Reading a nanobody's grip on a serine protease, one edit at a time

What does a binder meet when it settles on this target? The target is a serine protease from Streptomycetaceae, possibly shown here as a single domain. The surface covered is built mostly of loops, with two short helical patches beside them. Much of it is small or greasy: glycines, an alanine, valine, methionine, proline, isoleucine and phenylalanine. Polar threonines, a histidine and arginines are scattered among them. The binder is a nanobody, a single antibody domain that reaches its target mainly through three loops, CDR1, CDR2 and CDR3.

Everything here, structures and outcomes alike, is computed by a structure prediction model, and no experiment has checked it. Residues are numbered sequentially along each chain as shown, not by an antibody scheme.

Target sequence: MPWTHALTAAGLAVAAALGLPAQEAVPAASGSRLVLTLHSGESTSGRVQGSVVLECDPDGGSHPHPATACAALRAARGDLSAVRATRGVMCPMIYAPVTGEARGDWGGRTVRFTRTYGNRCSAAGESGGVFGF
Starting nanobody: EVQLVESGGGLVQAGGSLRLFCAASGFTSSRDGFAWLRQAPGKRREWVALIYYLGITSYADSVKDRFTISRDNAKNTVSLQMNSLKPEDTAIYFCARLRPGRTPLWGQGTQVTVSS

Modelled complex:
């Protein structure tokens, strides 16, 4: 408040031209790599139903749908808790819980994630395909 | 509205194979979930196989490794390949479309009879 600077505002066009700092590409830390595991039940202590490696940028690994899974994670900036559910997925009304676990690296940051889903269909749909194995 | 029509049932000797088909008329999408259920005389209807988003499948323990569910989204069909059939597999088999937060829609069923 005590400092009034005479802002030489060249108008909106000049502000847009001076713009945002160049958006530096985030350095690719050799891509991203997650080990994804589905456990039977409501914790990671249950029987492993499946485990895959998901690689992103470039998309691959042993995940059967790496493009779908990586797209979901990119939209959430690697935060599995922020991944948007796939719209219109039709799942049974059956409680057969599975717990999804993700561990690894997303763009140089450690990922540790666990979530219980009501069934395997919900795990795939609610995770945007990340747990779609 | 989607209608489901099952076909491919019949009489088969134990150890044999059958392939059931489910034609889904009307609009469906790759995000639809489908199931095969069966009901033997005097028994409750039970889930046999499910296929849903991303082609993920699930099977009842009693049919695991003998039955295979598959889906052709371009033809709006779901099939159930049944191998190594046993007399206890005798039932009316129903195809069902799964619905979010609702009971499944299913067809009239097709009879499978497995004789010894």
């Amino acid at each position: 408040m005590p400092w009034t600077h005479a802002l030489t505002a060249a108008g909106l066009a000049v502000a847009a031209a001076l713009g945002l700092p160049a958006q530096e590409a985030v350095p690719a830390a050799s891509g991203s790599r997650l080990v994804l595991t589905l456990h039977s039940g409501e914790s990671t202590s249950g029987r492993v139903q499946g485990s895959v490696v998901l690689e992103c940028d470039p998309d691959g690994g042993s995940h059967p749908h790496p493009a779908t899974a990586c797209a979901a994670l990119r939209a959430a900036r690697g935060d599995l808790s922020a991944v948007r559910a796939t719209r219109g997925v039709m799942c049974p009304m059956i409680y057969a819980p599975v717990t999804g676990e993700a561990r690894g690296d997303w763009g140089g940051r450690t990922v540790r994630f666990t979530r219980t889903y009501g069934n395997r269909c919900s795990a795939a749909g609610e995770s945007g395909g990340v747990f779609g194995f | 509205e989607v209608q489901l029509v099952e076909s491919g049932g019949g009489l088969v000797q134990a150890g044999g194979s059958l392939r059931l088909f489910c034609a889904a008329s009307g609009f469906t999408s790759s995000r639809d979930g489908f199931a095969w259920l069966r009901q033997a005389p005097g028994k409750r209807r039970e889930w046999v196989a499910l296929i849903y988003y991303l082609g993920i499948t699930s099977y009842a323990d009693s049919v695991k490794d003998r039955f295979t569910i598959s889906r052709d989204n371009a033809k709006n069909t779901v099939s159930l390949q049944m191998n190594s059939l046993k007399p206890e597999d005798t039932a009316i088999y129903f195809c069902a479309r799964l619905r979010p937060g609702r009971t499944p829609l299913w067809g009239q069923g097709t009879q499978v009879t497995v004789s010894s």

The starting nanobody is the first parent. Its Arg31, in CDR1, lies along target residues Thr86 to Met90. CDR2 supplies Leu50, Tyr52, Tyr53, Leu54 and Ile56, and CDR3 adds Leu98 and Pro100, both against target Met90. Each variant is judged against the parent of the moment, and an edit is kept only if it improves on that parent.

Begin in CDR1, with the smallest side chain there is. Binder Gly33 makes only slight contact with target Met90. What happens if it gains a single methyl group, p.Gly33Ala? Predicted affinity falls sharply, and the parent stays. The model no longer places the variant with any confidence, so there are no new contacts to read. Perhaps even one methyl is too bulky here, but that is only an inference from size.

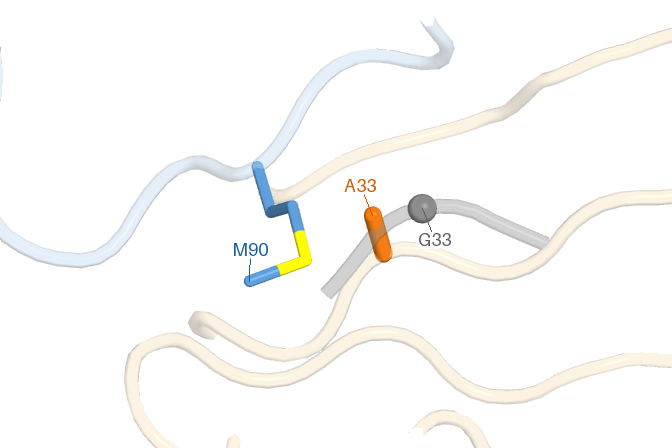
Close-up of p.Gly33Ala near target Met90, with the old side chain gray, the new one orange and the target's residue blue. Only one of the repeated predictions is pictured each time, with dashes for its possible hydrogen bonds; the text counts only contacts that most of the models share.

Now move to CDR2, where binder Leu50 rests against target Pro92. Can a long, charged side chain take its place, p.Leu50Arg? Predicted binding is greatly reduced, and the edit is dropped. Again the model offers no reliable placement. A likely reason is that a positive charge is a poor substitute for a greasy side chain beside a proline.

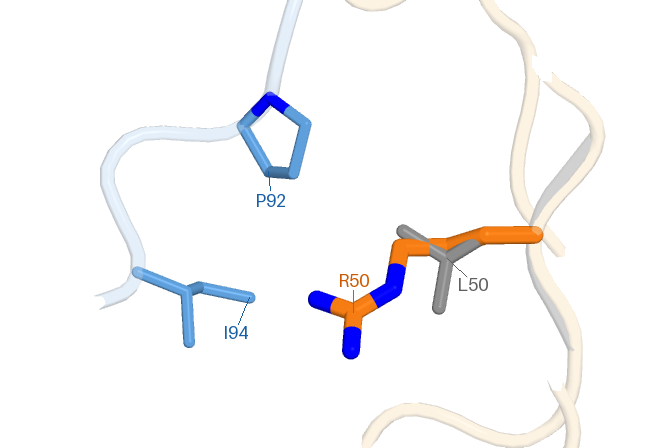
Close-up of p.Leu50Arg, laid onto the earlier design's pose, with target Pro92 and Ile94 drawn.

Stay in CDR2 and consider binder Tyr53. It hydrogen-bonds to target Thr86 and also touches Val89, Ala124 and Gly125. Does a larger aromatic ring system, p.Tyr53Trp, repay the loss of the tyrosine hydroxyl? Predicted affinity rises, and this variant becomes the parent. The hydrogen bond to Thr86 is gone, but Trp53 keeps all four neighbors and adds Thr68, Gly128 and Gly129. The broader contact of a bigger side chain probably outweighs the lost bond.

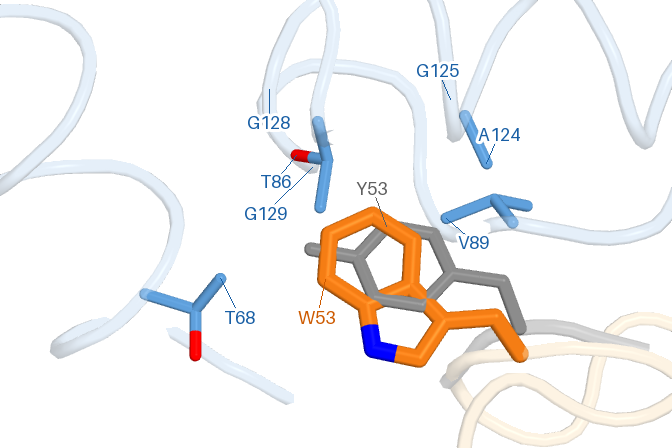
Close-up of p.Tyr53Trp with target Thr68, Thr86, Val89, Ala124, Gly125, Gly128 and Gly129 drawn.

In CDR3, binder Pro100 sits against target Gly88 and Met90. What should we expect when this compact residue becomes a long, positively charged one, p.Pro100Lys? Predicted binding is improved, and the edit is carried forward. Yet Lys100 touches the same two target residues as the proline did. The contacts don't explain the gain, so it is best noted without a mechanism.

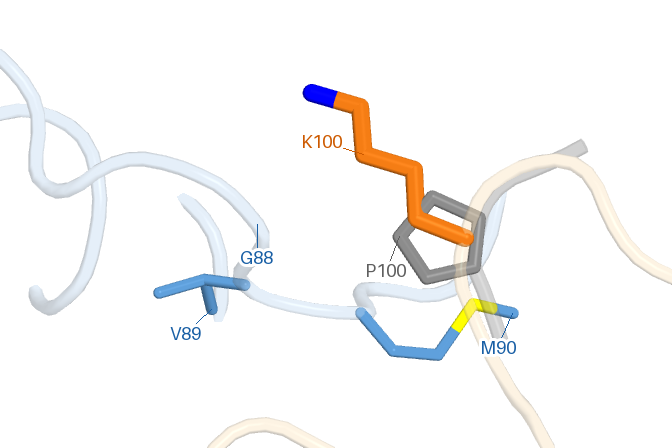
Close-up of p.Pro100Lys with target Gly88, Val89 and Met90 drawn.

Return to position 53, where Trp53 now spans seven target residues, from Thr68 and Thr86 across to Gly128 and Gly129. Is any aromatic ring enough, or does size matter? The test is p.Trp53Phe. Predicted affinity falls by a large margin, and the tryptophan stays. Phe53 still meets Thr86, Val89, Ala124 and Gly125 but loses Thr68, Gly128 and Gly129. Phenylalanine seems too small to cover this patch, and it has no hydroxyl with which to restore the bond that tyrosine made.

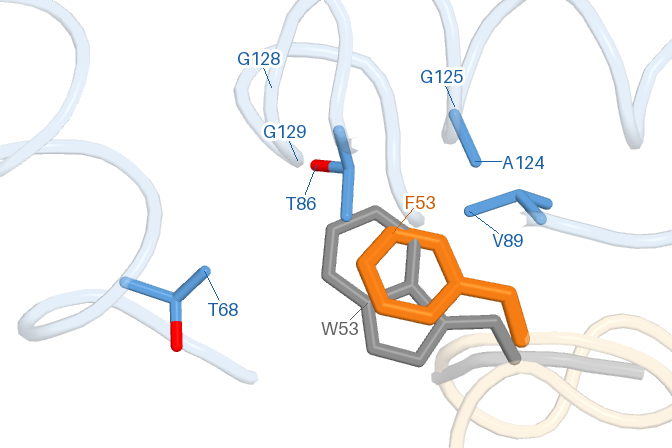
Close-up of p.Trp53Phe with target Thr68, Thr86, Val89, Ala124, Gly125, Gly128 and Gly129 drawn.

Can a residue that has no steady contact with the target still matter? Binder Thr28, in CDR1, is such a residue, and p.Thr28Ile makes it greasier. Predicted binding is unchanged, so the parent remains as it was. Ile28 finds no steady partner either, although binder Ile56 now touches target Phe133. The likeliest reading is that position 28 lies too far from the target to count for much.

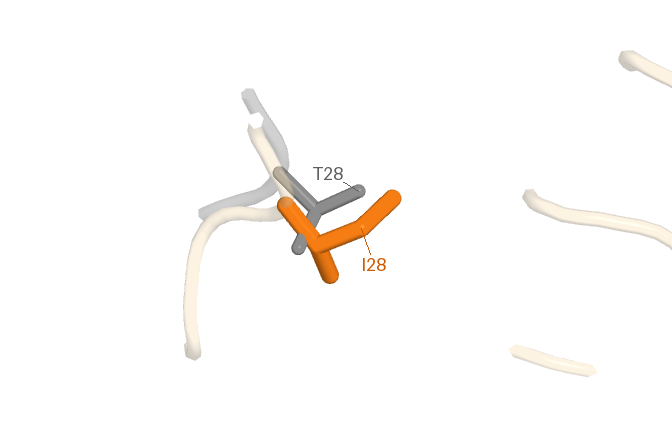
Close-up of p.Thr28Ile, where no target residue is close enough to be drawn.

Binder Arg31 looks far busier. Its side chain lies on target Thr86, Gly88 and Val89 and hydrogen-bonds to the backbone of Arg87, while its own backbone pairs with that of Met90. How much of this depends on arginine? Try p.Arg31Lys, which keeps the positive charge. Predicted affinity holds level, and the parent is retained. Lys31 loses the bond to Arg87 but keeps everything else, which suggests that this one hydrogen bond adds little to the prediction.

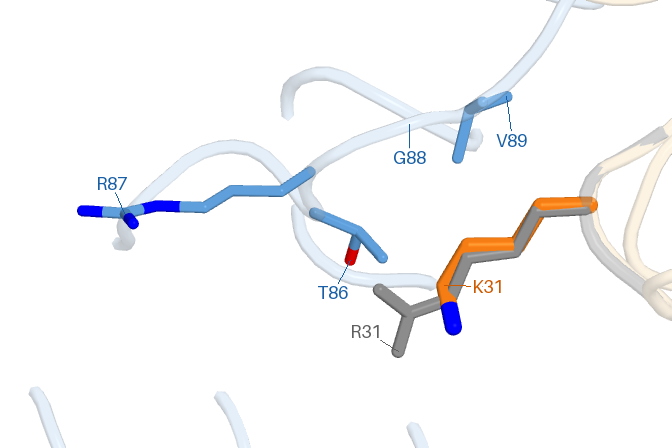
Close-up of p.Arg31Lys with target Thr86, Arg87, Gly88 and Val89 drawn.

Binder Ser58, in CDR2, has no steady contact with the target. Could a large aromatic residue reach what a small polar one cannot, p.Ser58Tyr? It does, and predicted binding is improved, which makes this variant the new parent. Tyr58 rests against target Pro92 and Ile94, and its side chain hydrogen-bonds to the backbone of Cys121. Here the added size probably turns an idle position into a working one.

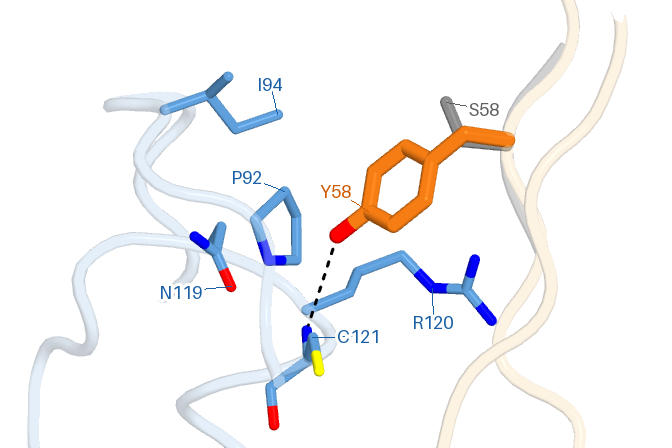
Close-up of p.Ser58Tyr with target Pro92, Ile94, Asn119, Arg120 and Cys121 drawn.

Next comes binder Leu54, also in CDR2. Its backbone hydrogen-bonds to target His65, and its side chain lies against His65, Gly129 and Gly132. Isoleucine has the same atoms in a different arrangement, so is p.Leu54Ile a neutral swap? Far from it: predicted affinity drops steeply, and the leucine is kept. Ile54 still touches His65 and Gly132 but loses Gly129 and the backbone bond. Backbone bonds from binder Arg31 to Met90 and from binder Thr57 to Arg120 vanish too, though Lys100 gains Val89. Since size and greasiness barely change, the shape of the side chain is the probable culprit.

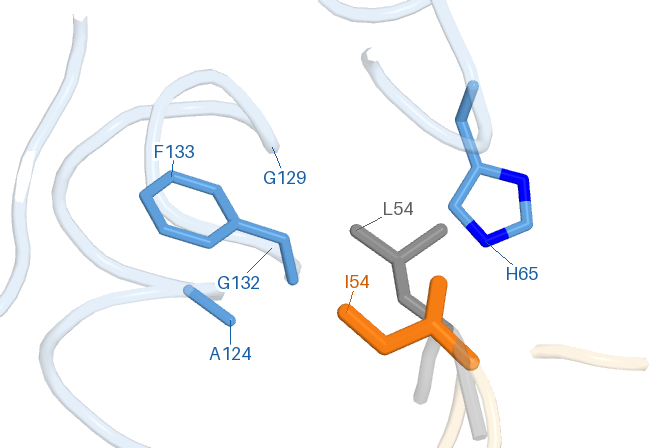
Close-up of p.Leu54Ile with target His65, Ala124, Gly129, Gly132 and Phe133 drawn.

Two places along, binder Ile56 touches target Arg120 and Cys121. Does trimming it slightly, p.Ile56Val, cost anything? Predicted binding is unchanged, and the parent stands. Val56 meets the same two residues, so a slightly smaller greasy side chain appears to serve equally well.

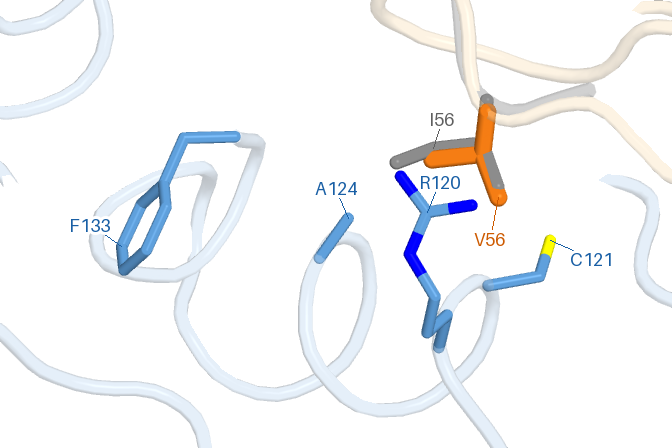
Close-up of p.Ile56Val with target Arg120, Cys121, Ala124 and Phe133 drawn.

What if the same Ile56, with the same two contacts, becomes a rigid residue instead, p.Ile56Pro? This time predicted affinity falls, and the edit is not kept. Pro56 itself still touches Arg120 and Cys121; the losses are in its neighbors. The backbone bonds from Leu54 to His65 and from Thr57 to Arg120 disappear, as does Tyr58's contact with Ile94. Proline's stiff ring may disturb the loop around it.

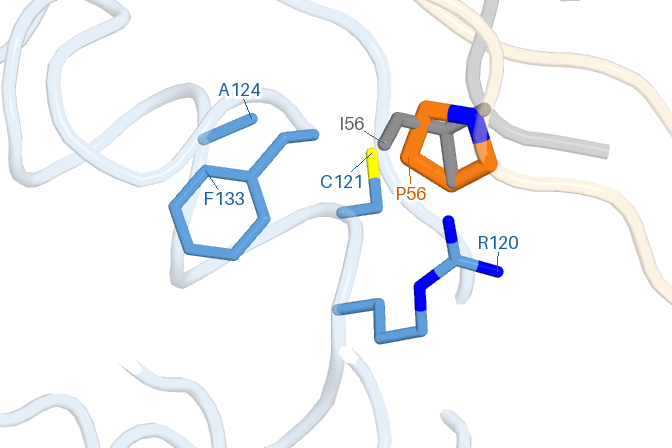
Close-up of p.Ile56Pro with target Arg120, Cys121, Ala124 and Phe133 drawn.

Consider Tyr58 again, which touches Pro92 and Ile94 and hydrogen-bonds to the backbone of Cys121. Is it the hydroxyl or the ring that matters? The edit p.Tyr58Phe removes only the hydroxyl. The prediction shows no real difference, and the tyrosine remains. Phe58 gives up the bond and Ile94, but keeps Pro92 and lies against Asn119 and Cys121. The aromatic ring, then, seems to do most of the work.

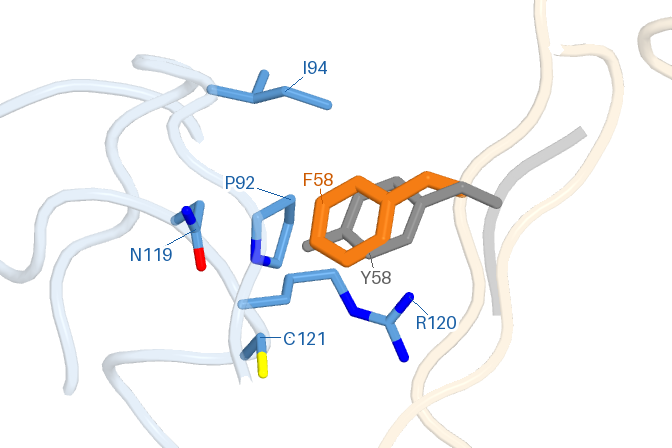
Close-up of p.Tyr58Phe with target Pro92, Ile94, Asn119, Arg120 and Cys121 drawn.

Can a greasy side chain with no ring at all replace Trp53 and its seven contacts, p.Trp53Leu? Predicted binding is greatly reduced, and the parent is unchanged. Leu53 reaches only Val89, and the backbone bonds from Leu54 to His65 and from Thr57 to Arg120 are lost as well. Greasiness without size looks insufficient here.

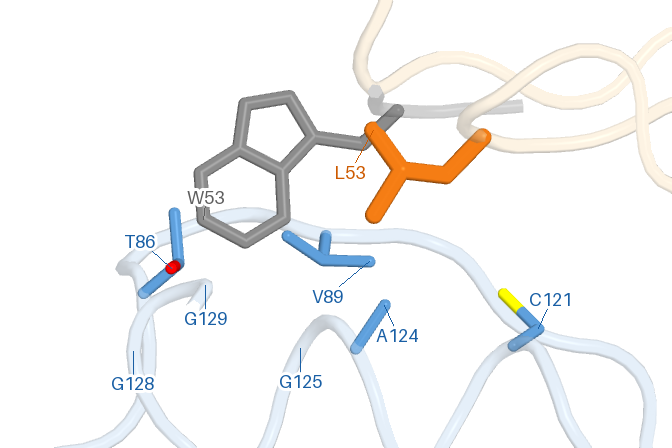
Close-up of p.Trp53Leu with target Thr86, Val89, Cys121, Ala124, Gly125, Gly128 and Gly129 drawn.

Leu54 still holds His65, Gly129 and Gly132. Might a longer, charged side chain find a better partner in that histidine, p.Leu54Arg? Predicted affinity falls heavily, and the leucine stays. Arg54 does hydrogen-bond to His65 and lie against it, but both glycines are lost. Trp53 also loses Thr68 and Gly128, and Thr57 its bond to Arg120. A bulky charge probably suits this spot badly, and one new bond doesn't make up for it.

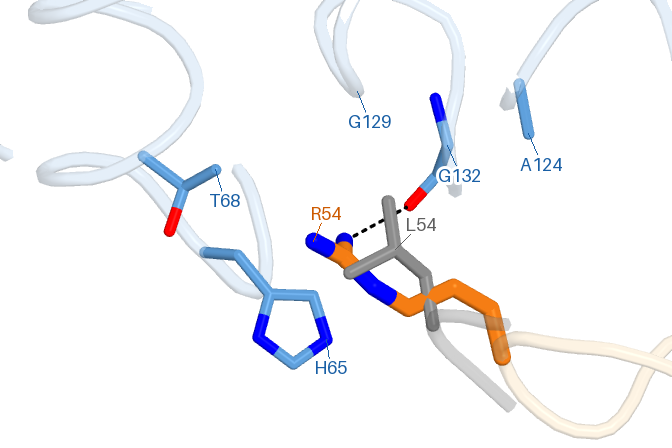
Close-up of p.Leu54Arg with target His65, Thr68, Ala124, Gly129 and Gly132 drawn.

Finally, look once more at Arg31, with its contacts to Thr86, Gly88 and Val89 and its bond to the backbone of Arg87. What if the charge goes altogether, p.Arg31Leu? Predicted binding stays about level, so the parent is not replaced. Leu31 keeps Gly88, Val89 and the backbone pairing with Met90, but loses Thr86 and the bond to Arg87; Tyr58 also loses Ile94. The charge seems to matter little at this position.

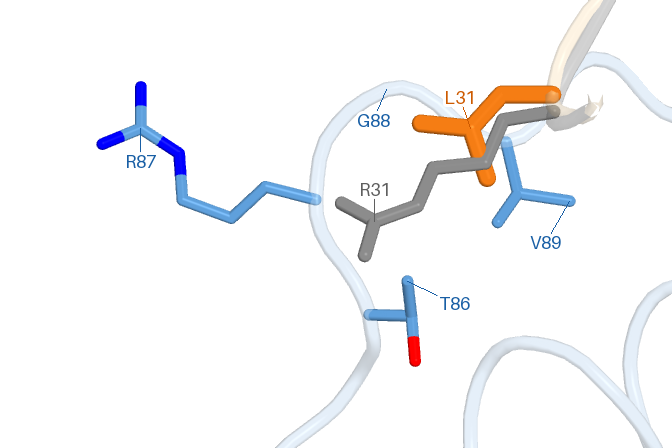
Close-up of p.Arg31Leu with target Thr86, Arg87, Gly88 and Val89 drawn.

Which design stands at the end? It is the starting nanobody with p.Tyr53Trp/p.Ser58Tyr/p.Pro100Lys, and its predicted affinity is far higher than that of the start. Each edit brought a gain when it was added, though their shares in the finished design are not separated.

Final nanobody: EVQLVESGGGLVQAGGSLRLFCAASGFTSSRDGFAWLRQAPGKRREWVALIYWLGITYYADSVKDRFTISRDNAKNTVSLQMNSLKPEDTAIYFCARLRKGRTPLWGQGTQVTVSS

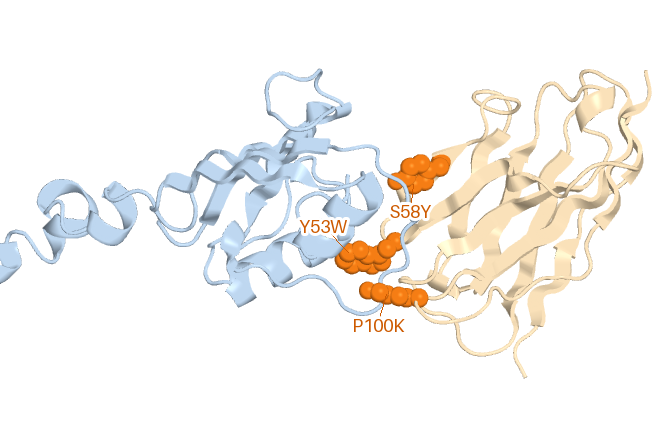
The whole final complex, with the target pale blue, the binder pale orange and the side chains that differ from the start as orange spheres.

So what does this target want from a binder? The predictions favor a CDR2 that does most of the holding. Position 53 calls for a large aromatic: tryptophan improves on tyrosine, while phenylalanine and leucine fall far behind tryptophan. Position 54 calls for leucine itself, since both isoleucine and arginine cost a great deal. Position 58 rewards an aromatic ring, with tyrosine and phenylalanine about equal and serine weaker. Position 56 accepts isoleucine or valine, but not proline. At position 50, keep the greasy leucine and avoid arginine.

Outside CDR2, the predictions favor leaving Gly33 without a side chain. Position 31 tolerates arginine, lysine or leucine, so its contacts look more impressive than their effect, and position 28 is similarly forgiving. Lysine is favored over proline at position 100, for reasons the contacts leave open. The broader lesson is to fill the patch of small target residues with a broad aromatic, keep the neighboring loop undisturbed, and not assume that every hydrogen bond earns its place.